Designing a minibinder for a putative addiction module antidote protein

The target is a putative addiction module antidote protein from Desulfovibrio sp. An276.

Target sequence: MCKVMKQLAVLDMADLLENEEIMAGYLSEIVATGDSDLVLSAICDIVRAKGMAAIASEAGLSREALDAALSPGAPPDLALVLQLLRAFGLKLLVAPA

Starting binder sequence: VDDDDDDDEIEELEKQLSKLKKDVKEGKDDEHSDDFVDEVLDVYEQLKELADHNDADDIIARKLYYFIYRLLKSLL

Structure prediction before any mutation:
């Protein structure tokens, strides 16, 4: 599973991500930070919220491979991120800052 | 435990987050109630205090901060 910090481990962000509208807003704010580790962590939250097995199947990956690819410190993989966004039912839009 | 001040603040935050999670799950964020906005602002302020006290490497705290910030923007 994707890792979380020890002190707030009882809080799983996936439990707060009730619908696609909330997911999109959450991910959008985190993408805006420009911090790729934070972005991957947020994507992992959405994977857990929608179902790890279902998203892995949609992406053509085993659960273990998907979890490893989203681990903190894993090399960024833009193709995987775009594939996961499609699996989430989300589209990527670019707007001026 | 010797970290009573930090543990008390974290315990209180966890209680407030548990309530916020329940309210979001029940759809109260769509009701635009002043009580819900106050609840979100209280969590936001506690996260900001916790982040000032703790290292900026707390990924969970940072993600929760941006979730709360986005939630506030949608309500206001």
């Amino acid at each position: 599973m994707c890792k979380v910090m020890k002190q707030l481990a009882v809080l799983d962000m996936a439990d707060l991500l009730e619908n696609e509208e909330i997911m999109a807003g959450y991910l959008s704010e985190i993408v805006a930070t420009g911090d790729s580790d934070l972005v991957l962590s947020a994507i992992c939250d959405i994977v857990r919220a929608k179902g790890m097995a279902a998203i892995a199947s949609e992406a053509g990956l085993s659960r273990e491979a998907l979890d490893a690819a989203l681990s903190p410190g894993a090399p960024p993989d833009l193709a995987l991120v775009l594939q996961l966004l499609r699996a989430f039912g989300l589209k990527l839009l670019v707007a001026p800052a | 435990v010797d970290d009573d001040d930090d543990d008390d603040e974290i315990e209180e935050l966890e209680k407030q987050l548990s309530k916020l999670k329940k309210d979001v799950k029940e759809g109260k964020d769509d009701e635009h109630s002043d009580d819900f906005v106050d609840e979100v602002l209280d969590v936001y302020e506690q996260l900001k205090e916790l982040a000032d006290h703790n290292d900026a490497d707390d990924i969970i705290a940072r993600k929760l901060y941006y979730f709360i910030y986005r939630l506030l923007k949608s309500l206001l």

Nothing here was measured in a lab: the structures and the outcomes alike are computed predictions.

1. The first mutant carries R70→F in the binder's third helix, where arginine lies against target G25 and forms a salt bridge with target E29. With this substitution in place, the binder is predicted to outperform the starting design, and it becomes the parent. F70 loses the bridge but covers target I22 and G25, while binder I59 gains contact with target L38. Glycine leaves an open patch on a helix, which a flat ring probably fills well.

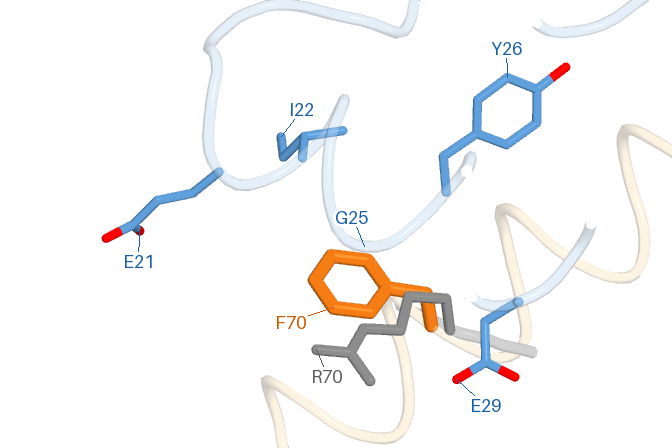
R70→F beside target I22, G25 and E29, with the old side chain gray, the new one orange and target residues blue. In every panel, a dashed line is a polar contact in that particular model; the text follows the consensus of the predictions, so the two can differ.

2. E11→D shortens a glutamate in the first helix that has no lasting contact with the target. The substitution makes for an essentially unchanged binder in the prediction, and the parent stays. D11 makes no steady contact either, so keeping the charge while trimming the chain seems to matter little.

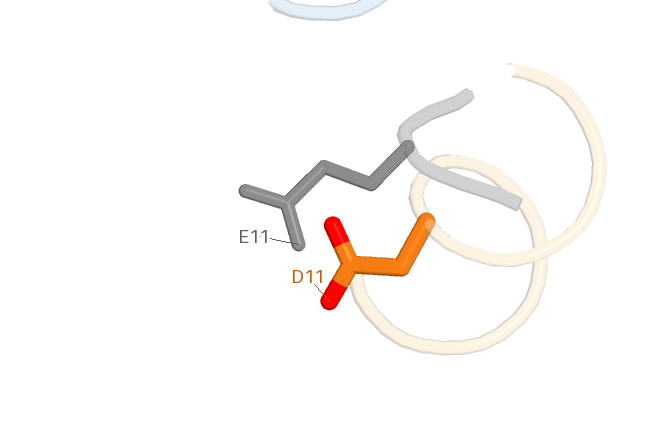
E11→D, with the old binder laid onto the new pose and no target residue near enough to draw.

3. This mutant combines F36→I and D38→A, at second-helix positions without steady target contact, with Y66→P in the third helix. Y66 rests on target E29, I30, T33 and L38. Owing to these substitutions, the modelled complex weakens, and they are dropped. The binder shifts, P66 reaches only E29 and I30, and binder F67 loses target I22. Proline is the likeliest cause, since it removes a broad ring and disrupts helical hydrogen bonding, though it is not tested alone.

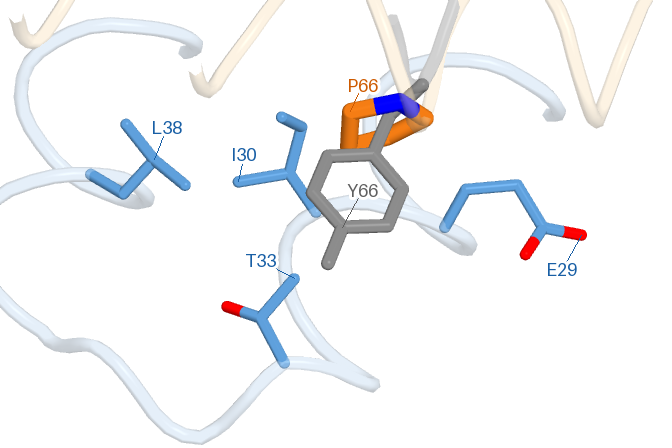
Y66→P with target E29, I30, T33 and L38.

4. I59→V, K63→Q and L64→Y all fall in the third helix. I59 touches target L38, and L64 touches target L11 and M13. K63 lies against target M13, Y26, I30 and L38, hydrogen-bonds to S41 and forms a salt bridge with D45. With these substitutions, the binder is predicted to fall far below the parent, which stays. No reliable bound structure emerges. Glutamine cannot supply the charge that pairs with D45, but the bulkier Y64 or smaller V59 could also contribute.

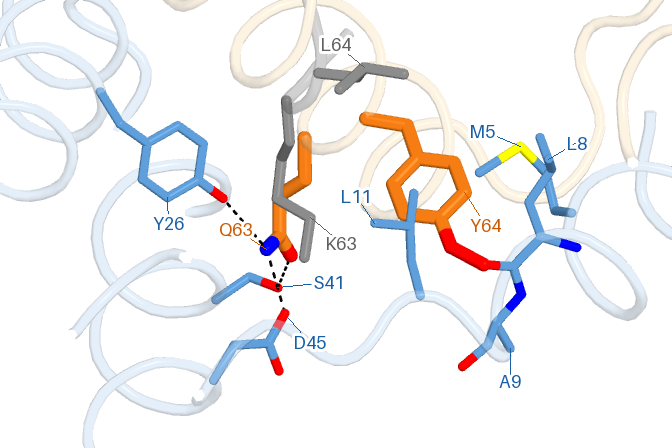
K63→Q and L64→Y among target residues including L8, L11, Y26, S41 and D45.

5. Next come D58→N, K63→L and L64→F. D58 is a loop residue with no steady contact in the parent, K63 reaches target S41 and D45, and L64 meets target L11 and M13. The set makes for a much worse predicted binder and is discarded. The model cannot place this mutant confidently. Leucine can imitate lysine's hydrocarbon stem but not its charged tip, a plausible loss, although F64 might also crowd the interface.

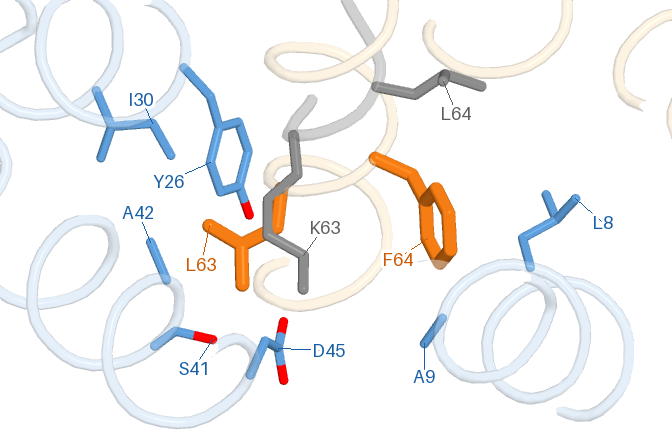
K63→L and L64→F near target L8, Y26, I30, S41 and D45.

6. F67→L changes a third-helix ring that sits among target M13, L16, L17, I22 and Y26. Owing to this substitution, the computed complex weakens, so phenylalanine stays. L67 keeps M13, L16 and Y26 but loses L17 and I22, and the binder shifts. Because this is a lone substitution, the lesson is clearer: being hydrophobic is not enough, and the pocket appears to need the ring's size and shape.

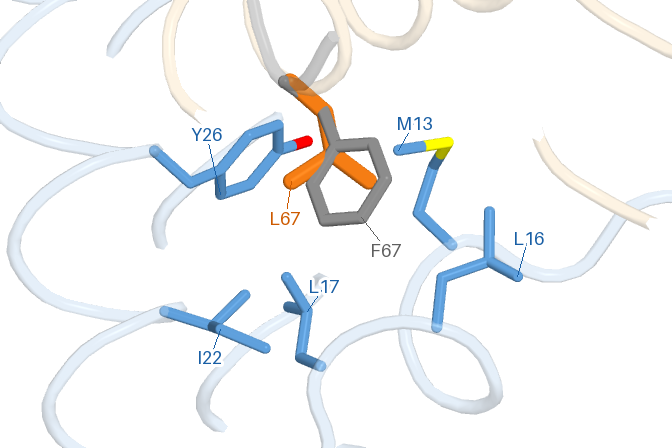
F67→L with target M13, L16, L17, I22 and Y26.

7. This mutant carries E14→T, R62→F and K63→A. E14, in the first helix, only grazes target V10. R62 lies on target L38 and pairs with target D35, while K63 pairs with target D45. With all three in place, the binder is predicted to underperform the parent badly and is set aside. Its position on the target is unresolved. Removing both positive partners of these aspartates, along with lysine's packing, is a likely explanation.

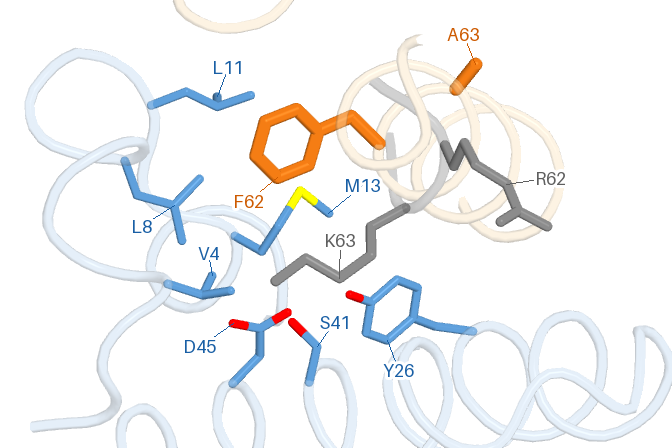
K63→A and R62→F, laid onto the parent's pose, near target M13, Y26, S41 and D45.

8. V1→S and L76→Q alter the binder's ends, neither of which holds a target contact. They come with I60→N in the third helix, where isoleucine rests on target L8 and L11. Together they make for a better predicted binder, which becomes the parent. N60 just brushes target L8 and A9, the ends remain free, and binder I59 adds target S41. The contacts do not clearly explain the gain, and no one substitution can be credited.

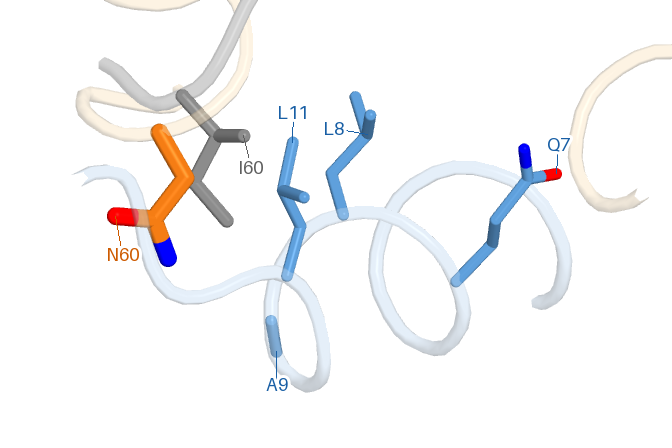
I60→N with target Q7, L8, A9 and L11.

9. Here the substitutions are L50→V, R62→Y and F67→H. L50, in the second helix, skims target V4, R62 pairs with target D35, and F67 fills the pocket around target M13 and Y26. Owing to this set, the predicted complex weakens sharply, and the parent stays. No dependable binding arrangement is found. Tyrosine cannot replace the salt bridge, and histidine brings a smaller, polar ring to a hydrophobic pocket, so either could be responsible.

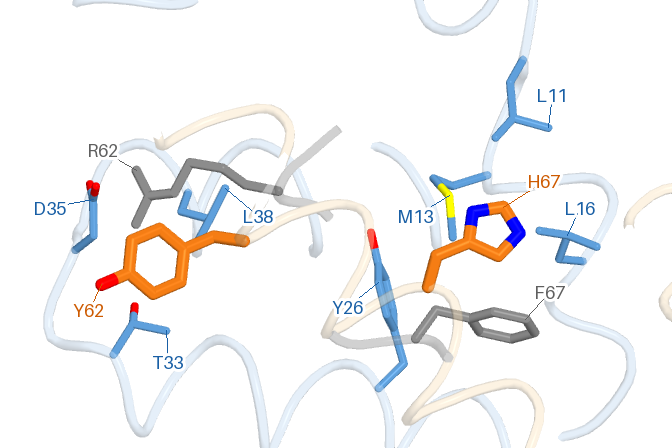
F67→H and R62→Y, laid onto the parent's pose, near target M13, L16, Y26, D35 and L38.

10. R62→Y now appears with L50→I and K73→R. In the parent, R62 contacts target D35 and L38, L50 grazes target V4, and K73 of the third helix forms a salt bridge with target E29. With these substitutions, the binder is expected to perform far worse than the parent and is dropped. R73 keeps its bridge and I50 has no steady contact, while Y62 retains L38 but loses D35. The binder moves, breaking contacts from its K21, V24 and K63 to target D15, E18 and L38, respectively. The missing D35 bridge is a reasonable suspect, though not isolated.

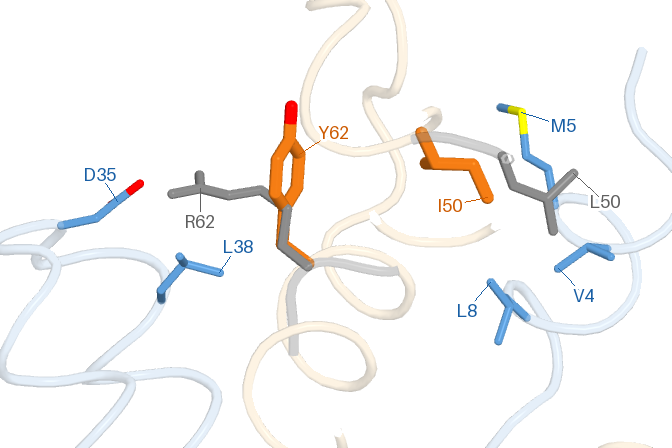
R62→Y and L50→I with target V4, M5, L8, D35 and L38.

11. This mutant combines E14→R, I59→V and N60→T. In the current parent, E14 touches target Q7, I59 sits against target L38 and S41, and N60 brushes target L8 and A9. The combination makes for a worse binder in the model and is not kept. T60 settles onto target L8 and L11, but V59 barely reaches L38 and S41, and R14 only skims target V10 and L11. Binder K21 and V24 also lose target D15 and E18. These losses may outweigh the added packing at position 60.

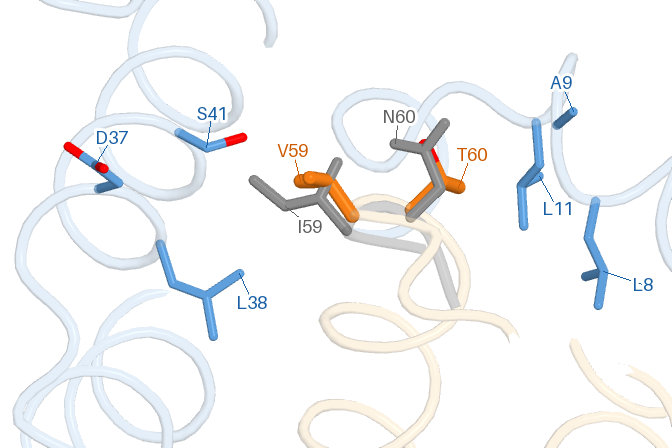
I59→V and N60→T near target L8, L11, L38 and S41.

12. I10→V, E11→D and K21→Q all lie in the first helix. I10 touches target K3, V4 and Q7, E11 has no steady partner, and K21 lies on target D15 and L16, pairing with D15. Owing to these substitutions, the modelled complex strengthens, giving a new parent. The binder shifts, and Q21 hydrogen-bonds to the backbone of target L16 and E18 while packing against E18 and I22. Binder V10 meets target Q7 and V10. Binder E14, L17 and S18 gain target L11, L16 and E18, respectively, though binder V24 loses E18. An amide suits exposed backbone, so Q21 may help, but the gain belongs to the set.

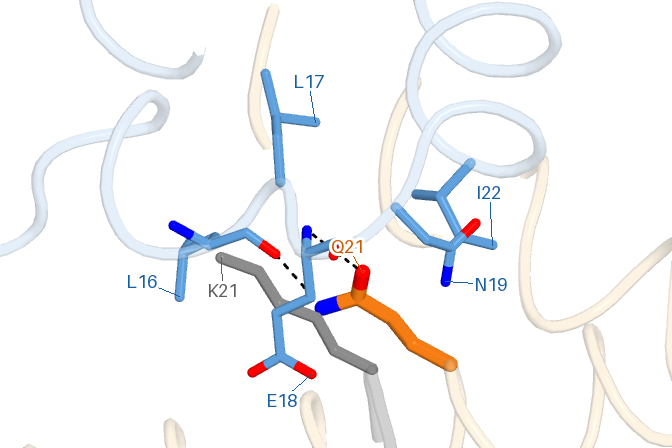
K21→Q, with the old binder laid onto the new pose, beside target L16, L17, E18, N19 and I22.

13. Y69→K replaces a third-helix tyrosine that lies against target E29. With lysine in place, the binder is predicted to underperform the parent, so tyrosine stays. K69 hardly touches E29 and forms no salt bridge. The binder shifts, gaining contacts through Q21 and L64 but losing those from its V10, E14 and L17 to target V10, L11 and L16. The ring's packing apparently offers more than an extra positive charge near this glutamate.

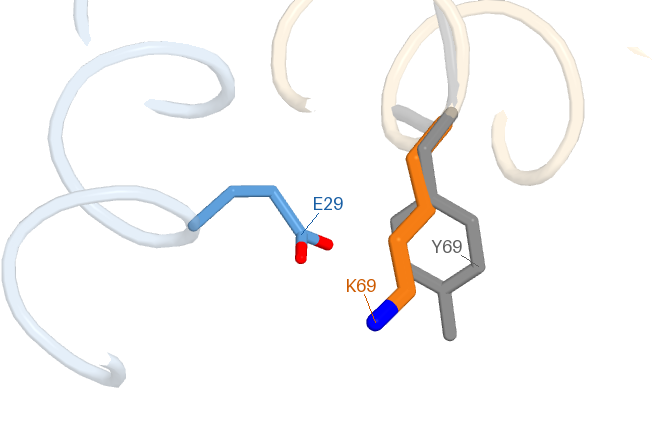
Y69→K beside target E29.

14. K63→F, F70→L and K73→N change the third helix together. K63 reaches target S41 and D45, F70 covers target I22, G25 and E29, and K73 pairs with E29. They make for a far worse predicted binder, and the parent stays. The model offers no trustworthy complex. Salt bridges to both D45 and E29 become impossible and the ring at 70 is gone, so the cause cannot be narrowed down.

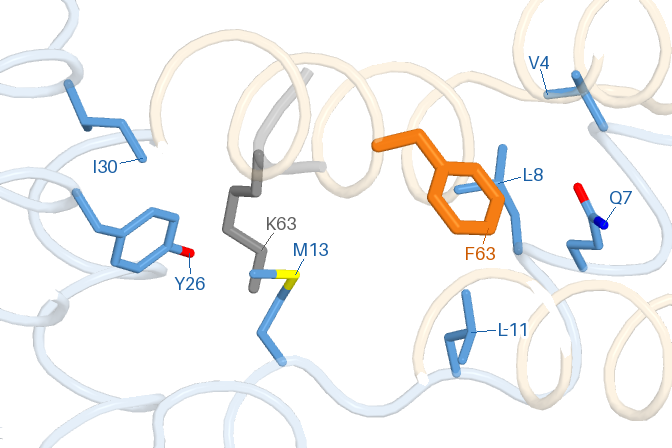
K63→F, laid onto the parent's pose, near target L11, M13, Y26 and I30.

15. This mutant carries L17→I, D58→S and I59→P. Binder L17, in the first helix, touches target L16, D58 grazes target M5 and L8, and I59 rests on target L38 and S41. Owing to these substitutions, the computed complex weakens, and they are discarded. All three new residues make only glancing contacts, I17 with target L8 and L11 and P59 with L38. The binder shifts, and its S18 loses the hydrogen bond to target E18. Looser packing at 17 and 59 is a plausible cause.

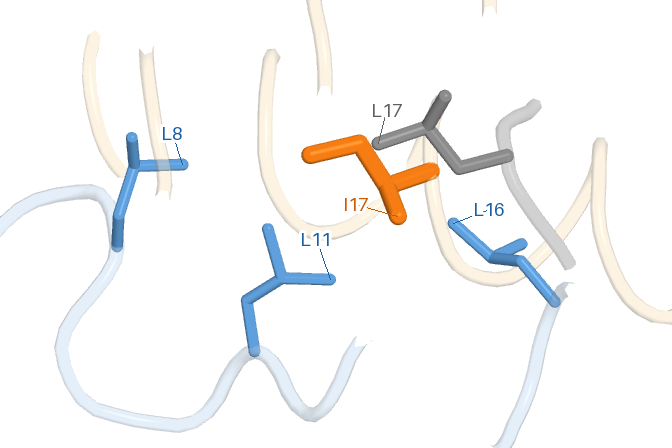
L17→I, with the old binder laid onto the new pose, near target L8, L11 and L16.

16. Q21→N shortens the side chain that hydrogen-bonds to the backbone of target L16 and E18. With asparagine in place, the binder is predicted to fall short of the parent, so glutamine stays. N21 merely touches L16, the hydrogen bonds disappear, and the shifted first helix loses contacts through binder V10, E14 and L17. Both residues carry an amide, so reach is probably the difference.

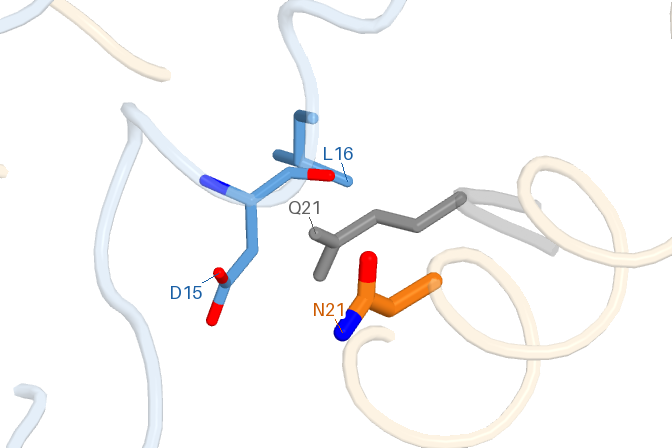
Q21→N, with the old binder laid onto the new pose, beside target D15 and L16.

17. L17→I returns alongside K63→W and F70→Y. Binder L17 touches target L16, K63 pairs with target D45, and F70 lies over target I22, G25 and E29. The set makes for a much worse predicted binder and is dropped. No confident placement results. Tryptophan is bulky and uncharged, probably a poor fit for lysine's site, although the other substitutions may add to the loss.

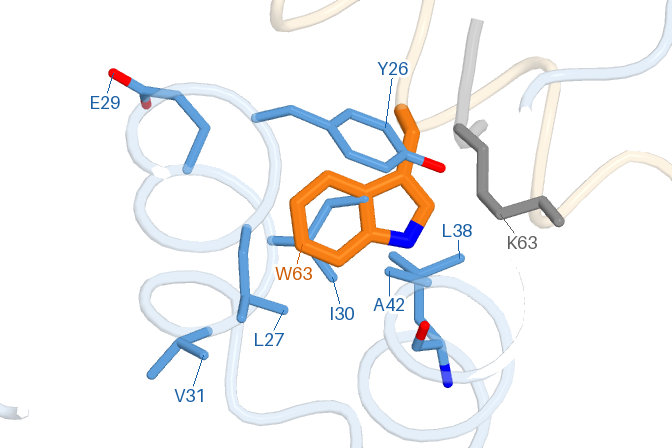
K63→W, laid onto the parent's pose, near target Y26, I30, L38 and A42.

18. D6→S removes an aspartate near the start of the first helix that forms a salt bridge with target K6. Owing to this substitution, the predicted complex strengthens, and the mutant becomes the parent. S6 has no steady contact, but binder Q46 gains a hydrogen bond to the backbone of target V4, while binder L64 loses target M13. Giving up the bridge may let the binder settle better elsewhere, though the contacts do not establish why.

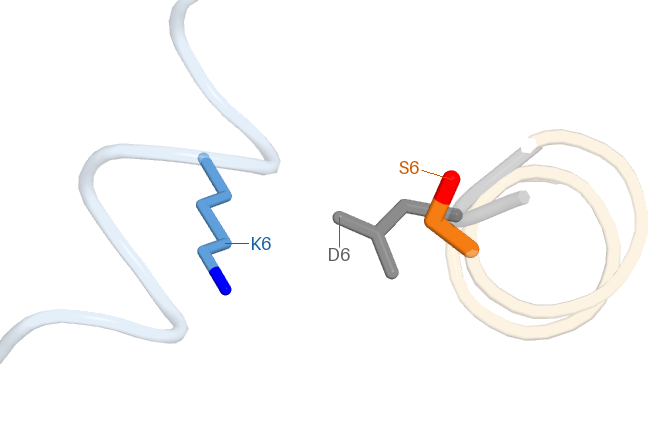
D6→S beside target K6.

The best design overall is this last parent, predicted to be far better than the start and to have a confidently modelled interface. It carries V1→S, D6→S, I10→V, E11→D, K21→Q, I60→N, R70→F and L76→Q.

Final binder sequence: SDDDDSDDEVDELEKQLSKLQKDVKEGKDDEHSDDFVDEVLDVYEQLKELADHNDADDINARKLYYFIYFLLKSLQ

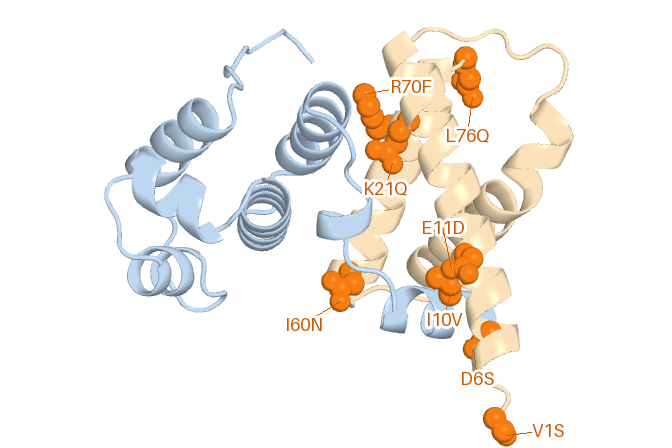
The whole final complex, with the target pale blue, the binder pale orange and side chains that differ from the start shown as orange spheres.

The predictions favor a binder whose third helix combines aromatic packing with well-placed positive charges. Single substitutions support phenylalanine at 67 in the pocket of target M13, L16, L17, I22 and Y26, phenylalanine at 70 over target I22 and G25, and tyrosine at 69 against target E29. Binder K63 and R62 should keep their pairings with target D45 and D35: every mutant replacing either fares far worse, though always with other substitutions present. Binder Y66 and I59 on target L38, and binder K73 beside target E29, also look worth keeping, on less direct evidence.

In the first helix, the predictions favor glutamine at 21, long enough to reach the backbone of target L16 and E18, and serine over aspartate at 6, while position 11 accepts either acidic residue. They argue against proline in the third helix, smaller side chains at 21 and 67, and uncharged replacements at 62 and 63. They also caution against valuing every salt bridge equally, since the design improves on giving up those at 6 and 70.